# Designing an antibody against a MutS-like N-terminal domain

The surface covered by this antibody Fv belongs to a bacterial DNA mismatch repair protein MutS-like N-terminal domain-containing protein. It spans several strands, their adjoining loops and parts of nearby helices, mixing hydrophobic side chains with polar and charged ones.

Target sequence: MIAKKLINRYKELKQQVPDCILVMQVGIFMQVMNDDAHTIAELTGLQLQMGGDVNQPVVVGGFPHSGLNKYVGLLVREGHSVAVALQDEQKERHIREIIRVEIQKL

Starting design: VH: EVKLEESGGGLVQPGGSMKLSCAASGFTLSKHEMNWVRQSPEKGLEWVAEIEEKSFNGAIYYAESVKERFTILRDDSKSSVYLQMNSLRAEDTGIYYCSRINIVSETRREAAMDVWGAGTTVTVSS VL: DIQMTQSPTSLSASVGETVTITCRTSENVFFLLTWYQQKQGKSPQVLVYNAKNLADGVPSRFSGSGSGTQYSLKINSLQPEDFGTYYCQHLFDTPLTFGGGTKLEIK

Structure prediction before any mutation:
């Protein structure tokens, strides 16, 4: 199932960037899952829905890929590092950008 | 008024080439993903190609049946999208529509191909 | 590619009947499912987007439902102007494939 493959790919990429909110492109939308979905929804009002199956439920949120810069900016302003995964023309998804937020000390 | 207008269809021999145009008016083309869809009595509606807005990534996707023969292009300064068709086959015969994807919500996954042109007919016949 | 299986291929019904057209997807499309109506000689028009949202101006006798891989379009109290061909399409990921269509004929 493509949906199961996409959930597994999200988890796989998240393991590479456990300290970032991961936004992953699927078609015309950027998607977030589980804890990252809850975090972005709390900050932005993004609507969430349940995905996956009964045995492996997944919380999913998404926003249009045209809004990527807006959402990344909001997350970074609130102190969250962000990883952006894009699909290529073969629909393989790879992390293409990581924006890390540094903690300032006085 | 939001409008799309296709042109450039006609009769062509197998192996020939043809370029379709799609003129957009009433909206900012550069903010939209654009698509070509074709229709024949045998296959019904068939998605052909998509081009992303350049401000995001400009990625291009093709149906397997047209890959490496067709090229989708956009010229945002002319509010136009094109489909260059090479090595045409009889099965490419049909009505060709351009369509935009419209984002219905910024906070939900909601979208539609809400605007279609009237179509332009391509006939590939020996 | 996500395969779109639409049934029935054709349907005859009388004015006032309720009909249901189904679209089965080979994979979950997460509600990104659009229903179109096409009248003879016209381009397709959106009836329902995101599985259940009526497009502006569409009569309330049309309704969409479903989730995952199973979606339906229901027409209550069929009217003479409802004849034509109906298509489903997903907008989940490219290729943005269509169902094979359902030709609705009024008896």
């Amino acid at each position: 199932m493509i949906a199961k493959k996409l959930i597994n790919r999200y988890k796989e990429l998240k393991q590479q960037v456990p300290d970032c909110i991961l936004v992953m492109q699927v078609g015309i939308f950027m998607q977030v899952m589980n804890d990252d979905a809850h975090t972005i929804a709390e900050l932005t009002g993004l609507q969430l829905q349940m995905g996956g199956d009964v045995n492996q439920p997944v919380v999913v949120g998404g926003f249009p890929h045209s809004g990527l810069n807006k959402y990344v900016g909001l997350l970074v302003r609130e102190g969250h590092s962000v990883a952006v995964a894009l699909q290529d023309e073969q629909k393989e998804r790879h992390i293409r950008e990581i924006i890390r937020v540094e903690i300032q000390k006085l | 008024e939001v409008k799309l207008e296709e042109s450039g269809g006609g009769l062509v021999q197998p192996g020939g080439s043809m370029k379709l145009s799609c003129a957009a008016s009433g909206f900012t083309l550069s903010k939209h993903e654009m698509n070509w869809v074709r229709q024949s009595p045998e296959k019904g509606l068939e998605w052909v190609a998509e081009i992303e807005e350049k401000s995001f990534n400009g990625a291009i996707y093709y149906a397997e049946s047209v890959k490496e023969r067709f090229t989708i292009l956009r010229d945002d300064s002319k509010s136009s999208v094109y489909l260059q068709m090479n090595s045409l086959r009889a099965e490419d015969t049909g009505i060709y529509y351009c369509s935009r994807i419209n984002i219905v919500s910024e906070t939900r996954r909601e979208a539609a191909m809400d605007v279609w042109g009237a179509g332009t007919t391509v006939t590939v016949s020996s | 590619d996500i395969q779109m299986t639409q049934s029935p291929t054709s349907l005859s019904a009388s004015v006032g009947e309720t009909v249901t057209i189904t679209c089965r997807t080979s994979e979950n499309v997460f509600f990104l499912l659009t229903w179109y109506q096409q009248k003879q000689g016209k381009s397709p028009q959106v009836l329902v987007y995101n599985a259940k949202n009526l497009a502006d101006g569409v009569p309330s006798r049309f309704s969409g439902s479903g989730s995952g891989t199973q979606y339906s379009l229901k027409i209550n109290s069929l009217q003479p102007e409802d004849f034509g061909t109906y298509y489903c399409q997903h907008l989940f990921d490219t290729p943005l494939t269509f169902g094979g269509g359902t030709k609705l004929e009024i008896k």

All structures and binding outcomes here were computed rather than measured. Residues are numbered sequentially along each chain, without an antibody numbering scheme.

At the start, the heavy-chain CDR-H3 loop reached target Ile28, Phe29, Gln47, Pro64 and Lys70, while CDR-H2 lay against target Gln25, His65 and Leu86. The light chain covered the target's N-terminus and extended to its Lys91 and Arg93. Each candidate was made from the running best, initially the starting design, and compared with it.

## 1. Heavy-chain Ile103→Val

Heavy-chain Ile103→Val, in CDR-H3, was predicted to leave binding about the same. Valine is one carbon shorter than isoleucine but branches in the same place, and it still rested against target Pro64. That carbon apparently contributed little. The starting design remained the running best.

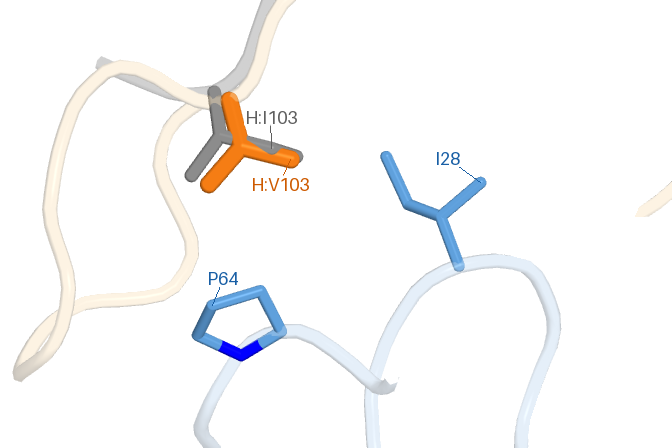
Heavy-chain Ile103→Val near target Ile28 and Pro64, with the old side chain in gray, the new one in orange and target residues in blue. Each close-up shows one of several predicted models, with close polar atoms joined by dashes; a bond that most other predictions lack is treated as absent in the text.

## 2. Light-chain Glu27→Trp

Light-chain Glu27→Trp, in CDR-L1, brought no clear predicted change. Glutamate had touched target Ile2 and hydrogen-bonded to its backbone. Tryptophan gave up the bond and lay against target Ile2 and Ala3, while light-chain Asp93 gained contacts with target Gly27 and Lys91. The new contacts may simply have offset the missing bond. The mutation was not kept.

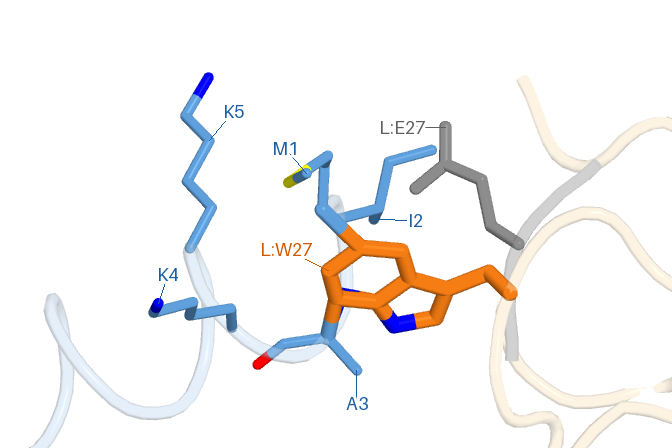
Light-chain Glu27→Trp beside target Met1 through Lys5.

## 3. Heavy-chain Asn102→Leu

Heavy-chain Asn102→Leu, in CDR-H3, was predicted to improve binding. Neither side chain made lasting contact with the target, although heavy-chain Glu106 gained a hydrogen bond to target Tyr71. Leucine may have influenced how the loop sat, but the contacts did not establish a cause. This candidate became the running best.

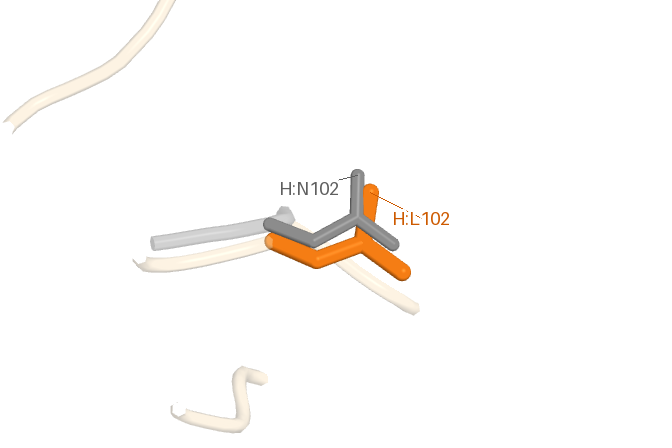
Heavy-chain Asn102→Leu, with no target residue close enough to be drawn.

## 4. Heavy-chain Glu53→Lys

A predicted loss followed heavy-chain Glu53→Lys in CDR-H2. Glutamate had hydrogen-bonded to target His65, whereas lysine bonded to target Ser66. Heavy-chain Glu52 switched its own bond from target Gln25 to His65, and heavy-chain Phe56 left target Leu86.

Unlike glutamate, lysine cannot accept a hydrogen bond through its charged side chain, so the reversal probably disturbed the polar network around the histidine. The running best kept Glu53.

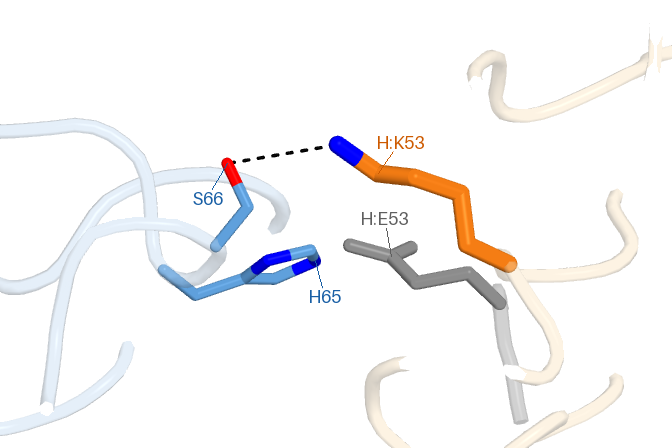
Heavy-chain Glu53→Lys with target His65 and Ser66.

## 5. Heavy-chain Glu33→Pro

In CDR-H1, heavy-chain Glu33→Pro was predicted to impair binding. Glutamate had leaned on target Ile28, which proline only grazed. The hydrogen bond from heavy-chain Glu52 to target Gln25 disappeared, as did contacts of heavy-chain Ile60 and Tyr61 with target Glu89. Removing a long polar side chain may have unsettled these neighbours. The candidate was set aside.

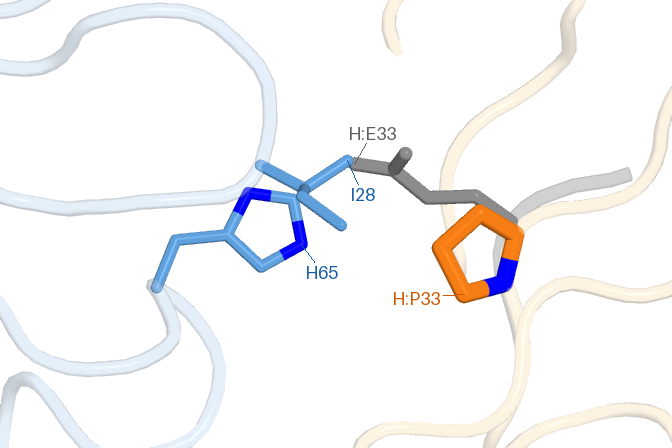
Heavy-chain Glu33→Pro near target Ile28 and His65.

## 6. Heavy-chain Ile103→Leu

Heavy-chain Ile103→Leu produced a large predicted loss. Leucine kept isoleucine's contact with target Pro64 and even added target Ile28. However, heavy-chain Glu106 left Pro64 and traded its hydrogen bond with target Tyr71 for one involving the backbone.

Leucine and isoleucine are isomers, so shape was a likelier cause than hydrophobicity, though the contacts did not explain the size of the loss. The running best was unchanged.

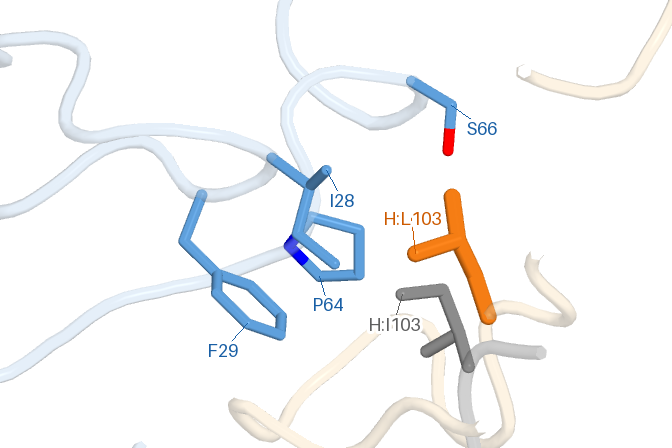
Heavy-chain Ile103→Leu among target Ile28, Phe29, Pro64 and Ser66.

## 7. Heavy-chain Thr107→Asn

Binding was predicted to suffer with heavy-chain Thr107→Asn in CDR-H3. The backbone-to-backbone hydrogen bond with target Gln47 survived, but threonine's contact with target Leu46 did not. Heavy-chain Glu106 also lost target Pro64. Asparagine lacks threonine's methyl group, and its polar amide was probably a poorer partner for a leucine. Threonine stayed.

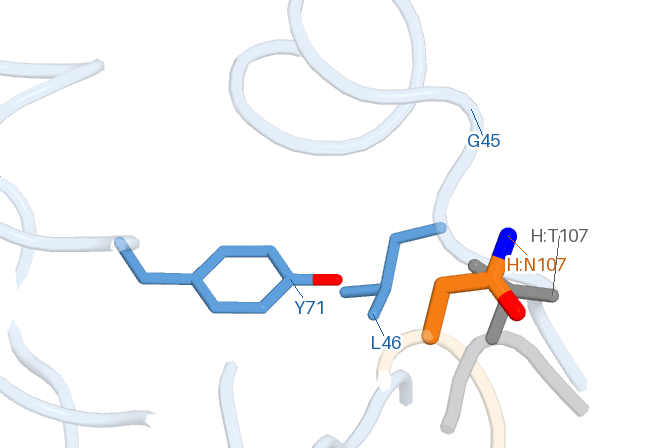
Heavy-chain Thr107→Asn near target Gly45, Leu46 and Tyr71.

## 8. Heavy-chain Glu33→Ile

The outcome of heavy-chain Glu33→Ile was a predicted loss. Isoleucine preserved the contact with target Ile28, yet heavy-chain Glu52 again lost its bond to target Gln25, and heavy-chain Phe56 lost target Leu86. With both proline and isoleucine faring worse, glutamate's polar end seemed to matter, perhaps by helping to position CDR-H2. The mutation was discarded.

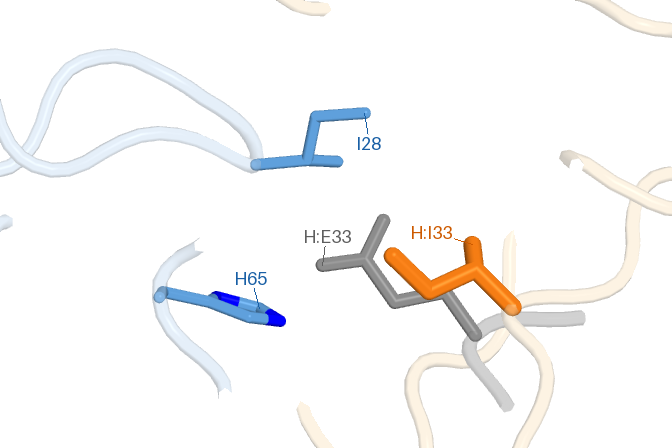
Heavy-chain Glu33→Ile beside target Ile28 and His65.

## 9. Light-chain Glu27→Val

With light-chain Glu27→Val, predicted binding was essentially unchanged. In the running best, glutamate touched target Met1 and Ile2 and hydrogen-bonded to the backbone of target Ile2 and Ala3. Valine retained only the contact with Ile2. Together with the tryptophan result, this suggested a tolerant position whose hydrogen bonds were worth little, as is common at exposed edges. Glutamate was retained.

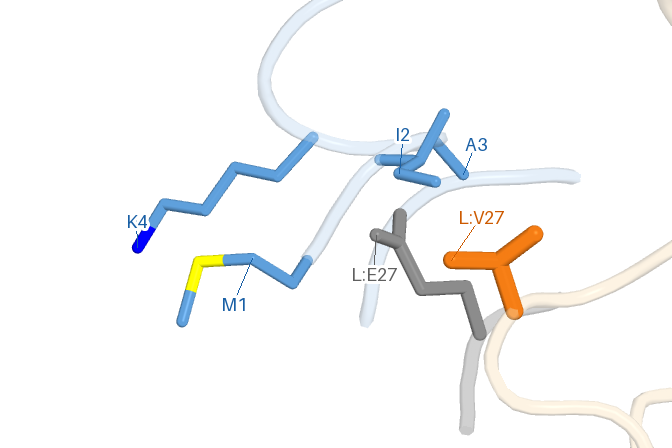
Light-chain Glu27→Val alongside target Met1, Ile2, Ala3 and Lys4.

## 10. Heavy-chain Arg109→Pro

Heavy-chain Arg109→Pro, in CDR-H3, was predicted to impair binding. Arginine had stretched across target Phe29 and Gly62 and hydrogen-bonded to target Gln49. Proline reached only Phe29, and heavy-chain Thr107 lost target Leu46.

Arginine offers both a long stem for packing and a polar tip. Losing that reach, possibly compounded by proline's constraint on the backbone, was the likely cost. The running best stood.

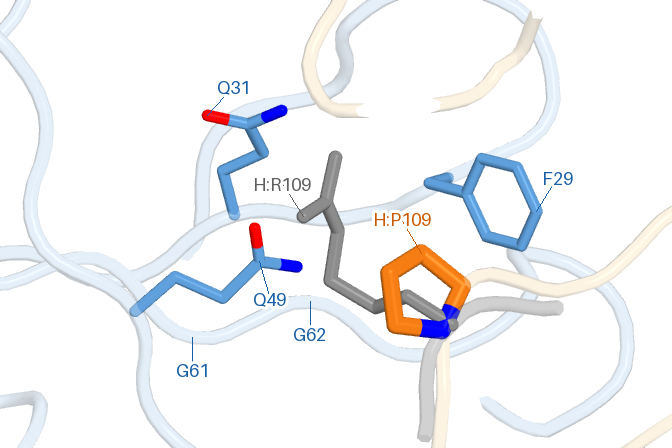
Heavy-chain Arg109→Pro with target Phe29, Gln31, Gln49, Gly61 and Gly62.

## 11. Heavy-chain Ile103→Phe

Heavy-chain Ile103→Phe gave a predicted gain. Where isoleucine had touched only target Pro64, phenylalanine also met target Ile28, Phe29 and His65. In CDR-H2, heavy-chain Phe56 gained target Met30 and heavy-chain Asn57 gained target Leu86, although heavy-chain Ile60 lost its backbone bond to target Glu89.

Flat aromatic rings pack well against proline and other rings. Given the valine and leucine results, the benefit probably came from that shape and reach rather than hydrophobicity alone. The new running best carried heavy-chain Leu102 and Phe103.

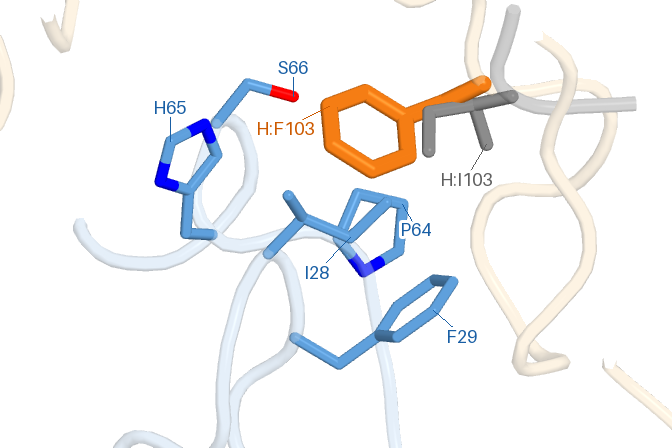
Heavy-chain Ile103→Phe among target Ile28, Phe29, Pro64, His65 and Ser66.

## 12. Heavy-chain Asn57→Trp

For heavy-chain Asn57→Trp, in CDR-H2, the result was a predicted loss. Tryptophan touched target Leu86 just as asparagine had, finding no new partner despite its bulk. Around target His65, heavy-chain Glu33 and Glu52 gained contacts while heavy-chain Glu53 lost its packing. The large ring may have shifted the loop, but these changes offered no clear explanation. Asparagine was kept.

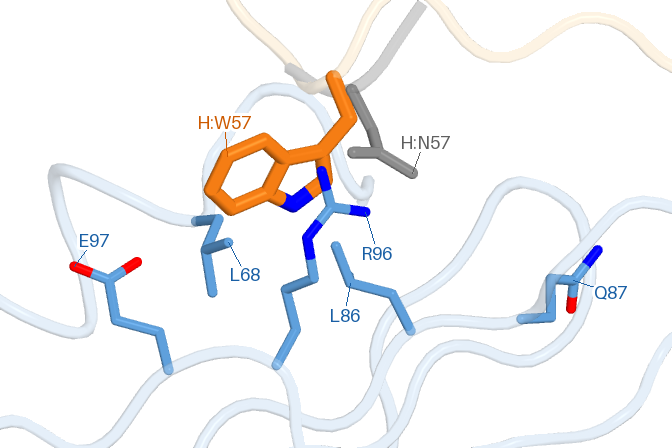
Heavy-chain Asn57→Trp near target Leu68, Leu86, Gln87, Arg96 and Glu97.

## 13. Light-chain Phe30→Leu

Light-chain Phe30→Leu, in CDR-L1, was predicted to improve binding. Phenylalanine had lain against target Ala3 and Gly51. Leucine kept Gly51 and exchanged Ala3 for target Ile2 and Val60. Light-chain Asn28 took over from light-chain Glu27 against target Met1 and Ile2, and light-chain Phe92 also reached Ile2.

The smaller branched side chain seemed to fit these aliphatic neighbours better, letting the loop settle differently against the target's N-terminus. The mutation joined the running best.

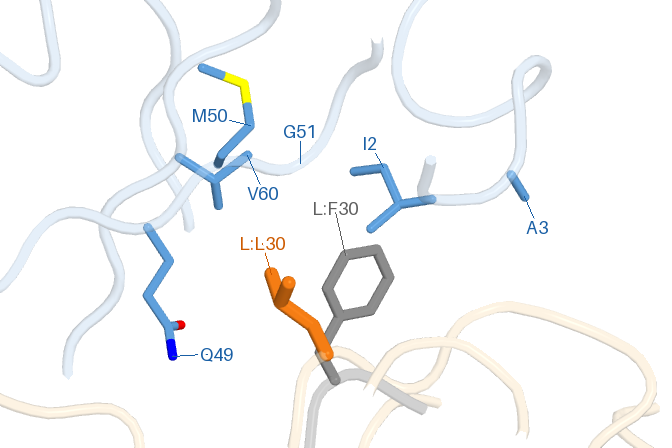
Light-chain Phe30→Leu with target Ile2, Ala3, Gln49, Met50, Gly51 and Val60.

## 14. Light-chain Phe92→Pro

A large predicted loss came with light-chain Phe92→Pro in CDR-L3. Phenylalanine had nestled against target Ile2, Leu6 and Val26. Proline lost that hydrophobic cluster and touched target Ile28 and Phe29 instead. Across the interface, heavy-chain Phe56 and Asn57 both left target Leu86.

This suggested that the ring helped anchor the whole Fv, although proline's effect on the backbone may also have contributed. The running best kept Phe92.

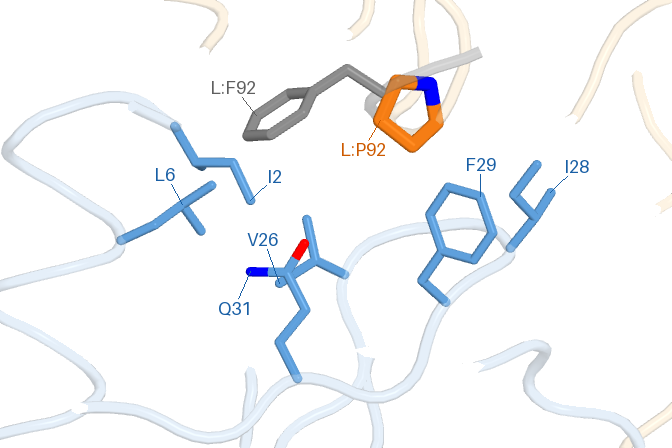
Light-chain Phe92→Pro among target Ile2, Leu6, Val26, Ile28, Phe29 and Gln31.

## 15. Light-chain Phe31→Ser

Light-chain Phe31→Ser, in CDR-L1, made no appreciable difference to predicted binding. Phenylalanine had only brushed target Gln49, and serine had no persistent contact. Light-chain Leu30 lost target Val60, while heavy-chain Thr107 gained target Gly45. The ring apparently added little from this peripheral position. The mutation was not adopted.

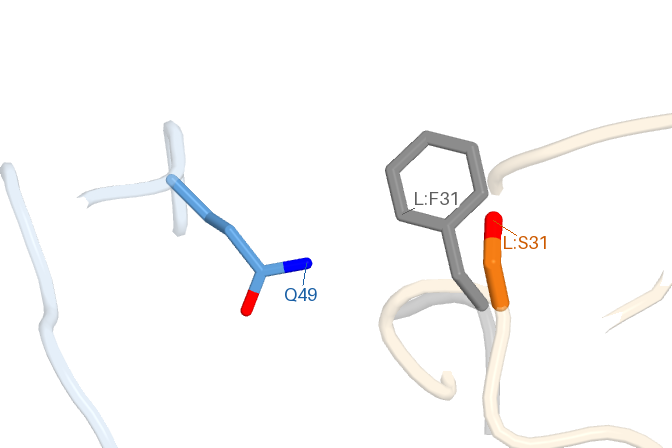
Light-chain Phe31→Ser near target Gln49.

## The final design

The best design overall combined heavy-chain Asn102→Leu/Ile103→Phe with light-chain Phe30→Leu. It showed a large predicted gain over the start, and its interface was modelled with confidence.

Final design: VH: EVKLEESGGGLVQPGGSMKLSCAASGFTLSKHEMNWVRQSPEKGLEWVAEIEEKSFNGAIYYAESVKERFTILRDDSKSSVYLQMNSLRAEDTGIYYCSRILFVSETRREAAMDVWGAGTTVTVSS VL: DIQMTQSPTSLSASVGETVTITCRTSENVLFLLTWYQQKQGKSPQVLVYNAKNLADGVPSRFSGSGSGTQYSLKINSLQPEDFGTYYCQHLFDTPLTFGGGTKLEIK

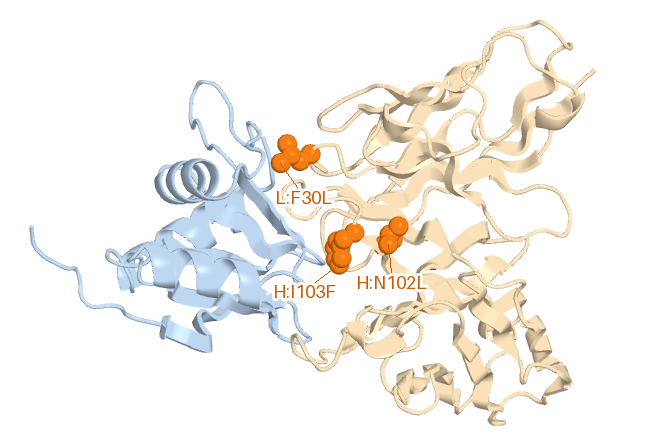
The whole final complex, with the target in pale blue, the binder in pale orange and side chains that differ from the start as orange spheres.

## What this target wants from a binder

The predictions favored hydrophobic side chains matched in shape to each patch. These were an aromatic ring at heavy-chain 103 against target Ile28, Phe29, Pro64 and His65, another at light-chain 92 against target Ile2, Leu6 and Val26, and leucine at light-chain 30 beside target Ile2 and Val60. Leucine was also preferred at heavy-chain 102, without steady contact of its own.

Around these, the predictions favored keeping heavy-chain Glu33 and Glu53 near target His65, heavy-chain Thr107 along the target's Gln47 loop, and the long heavy-chain Arg109 reaching target Phe29 and Gln49. Heavy-chain Phe56 packed broadly, and salt bridges joined heavy-chain Glu106 to target Lys70 and light-chain Asp93 to target Arg93, but those binder positions went untested. Light-chain 27 and 31 tolerated the replacements tried.

The predictions disfavored proline at heavy-chain 33 or 109 and especially at light-chain 92. On the heavy chain, they also argued against isoleucine at 33, lysine at 53, tryptophan at 57, asparagine at 107 and, most strongly, leucine at 103.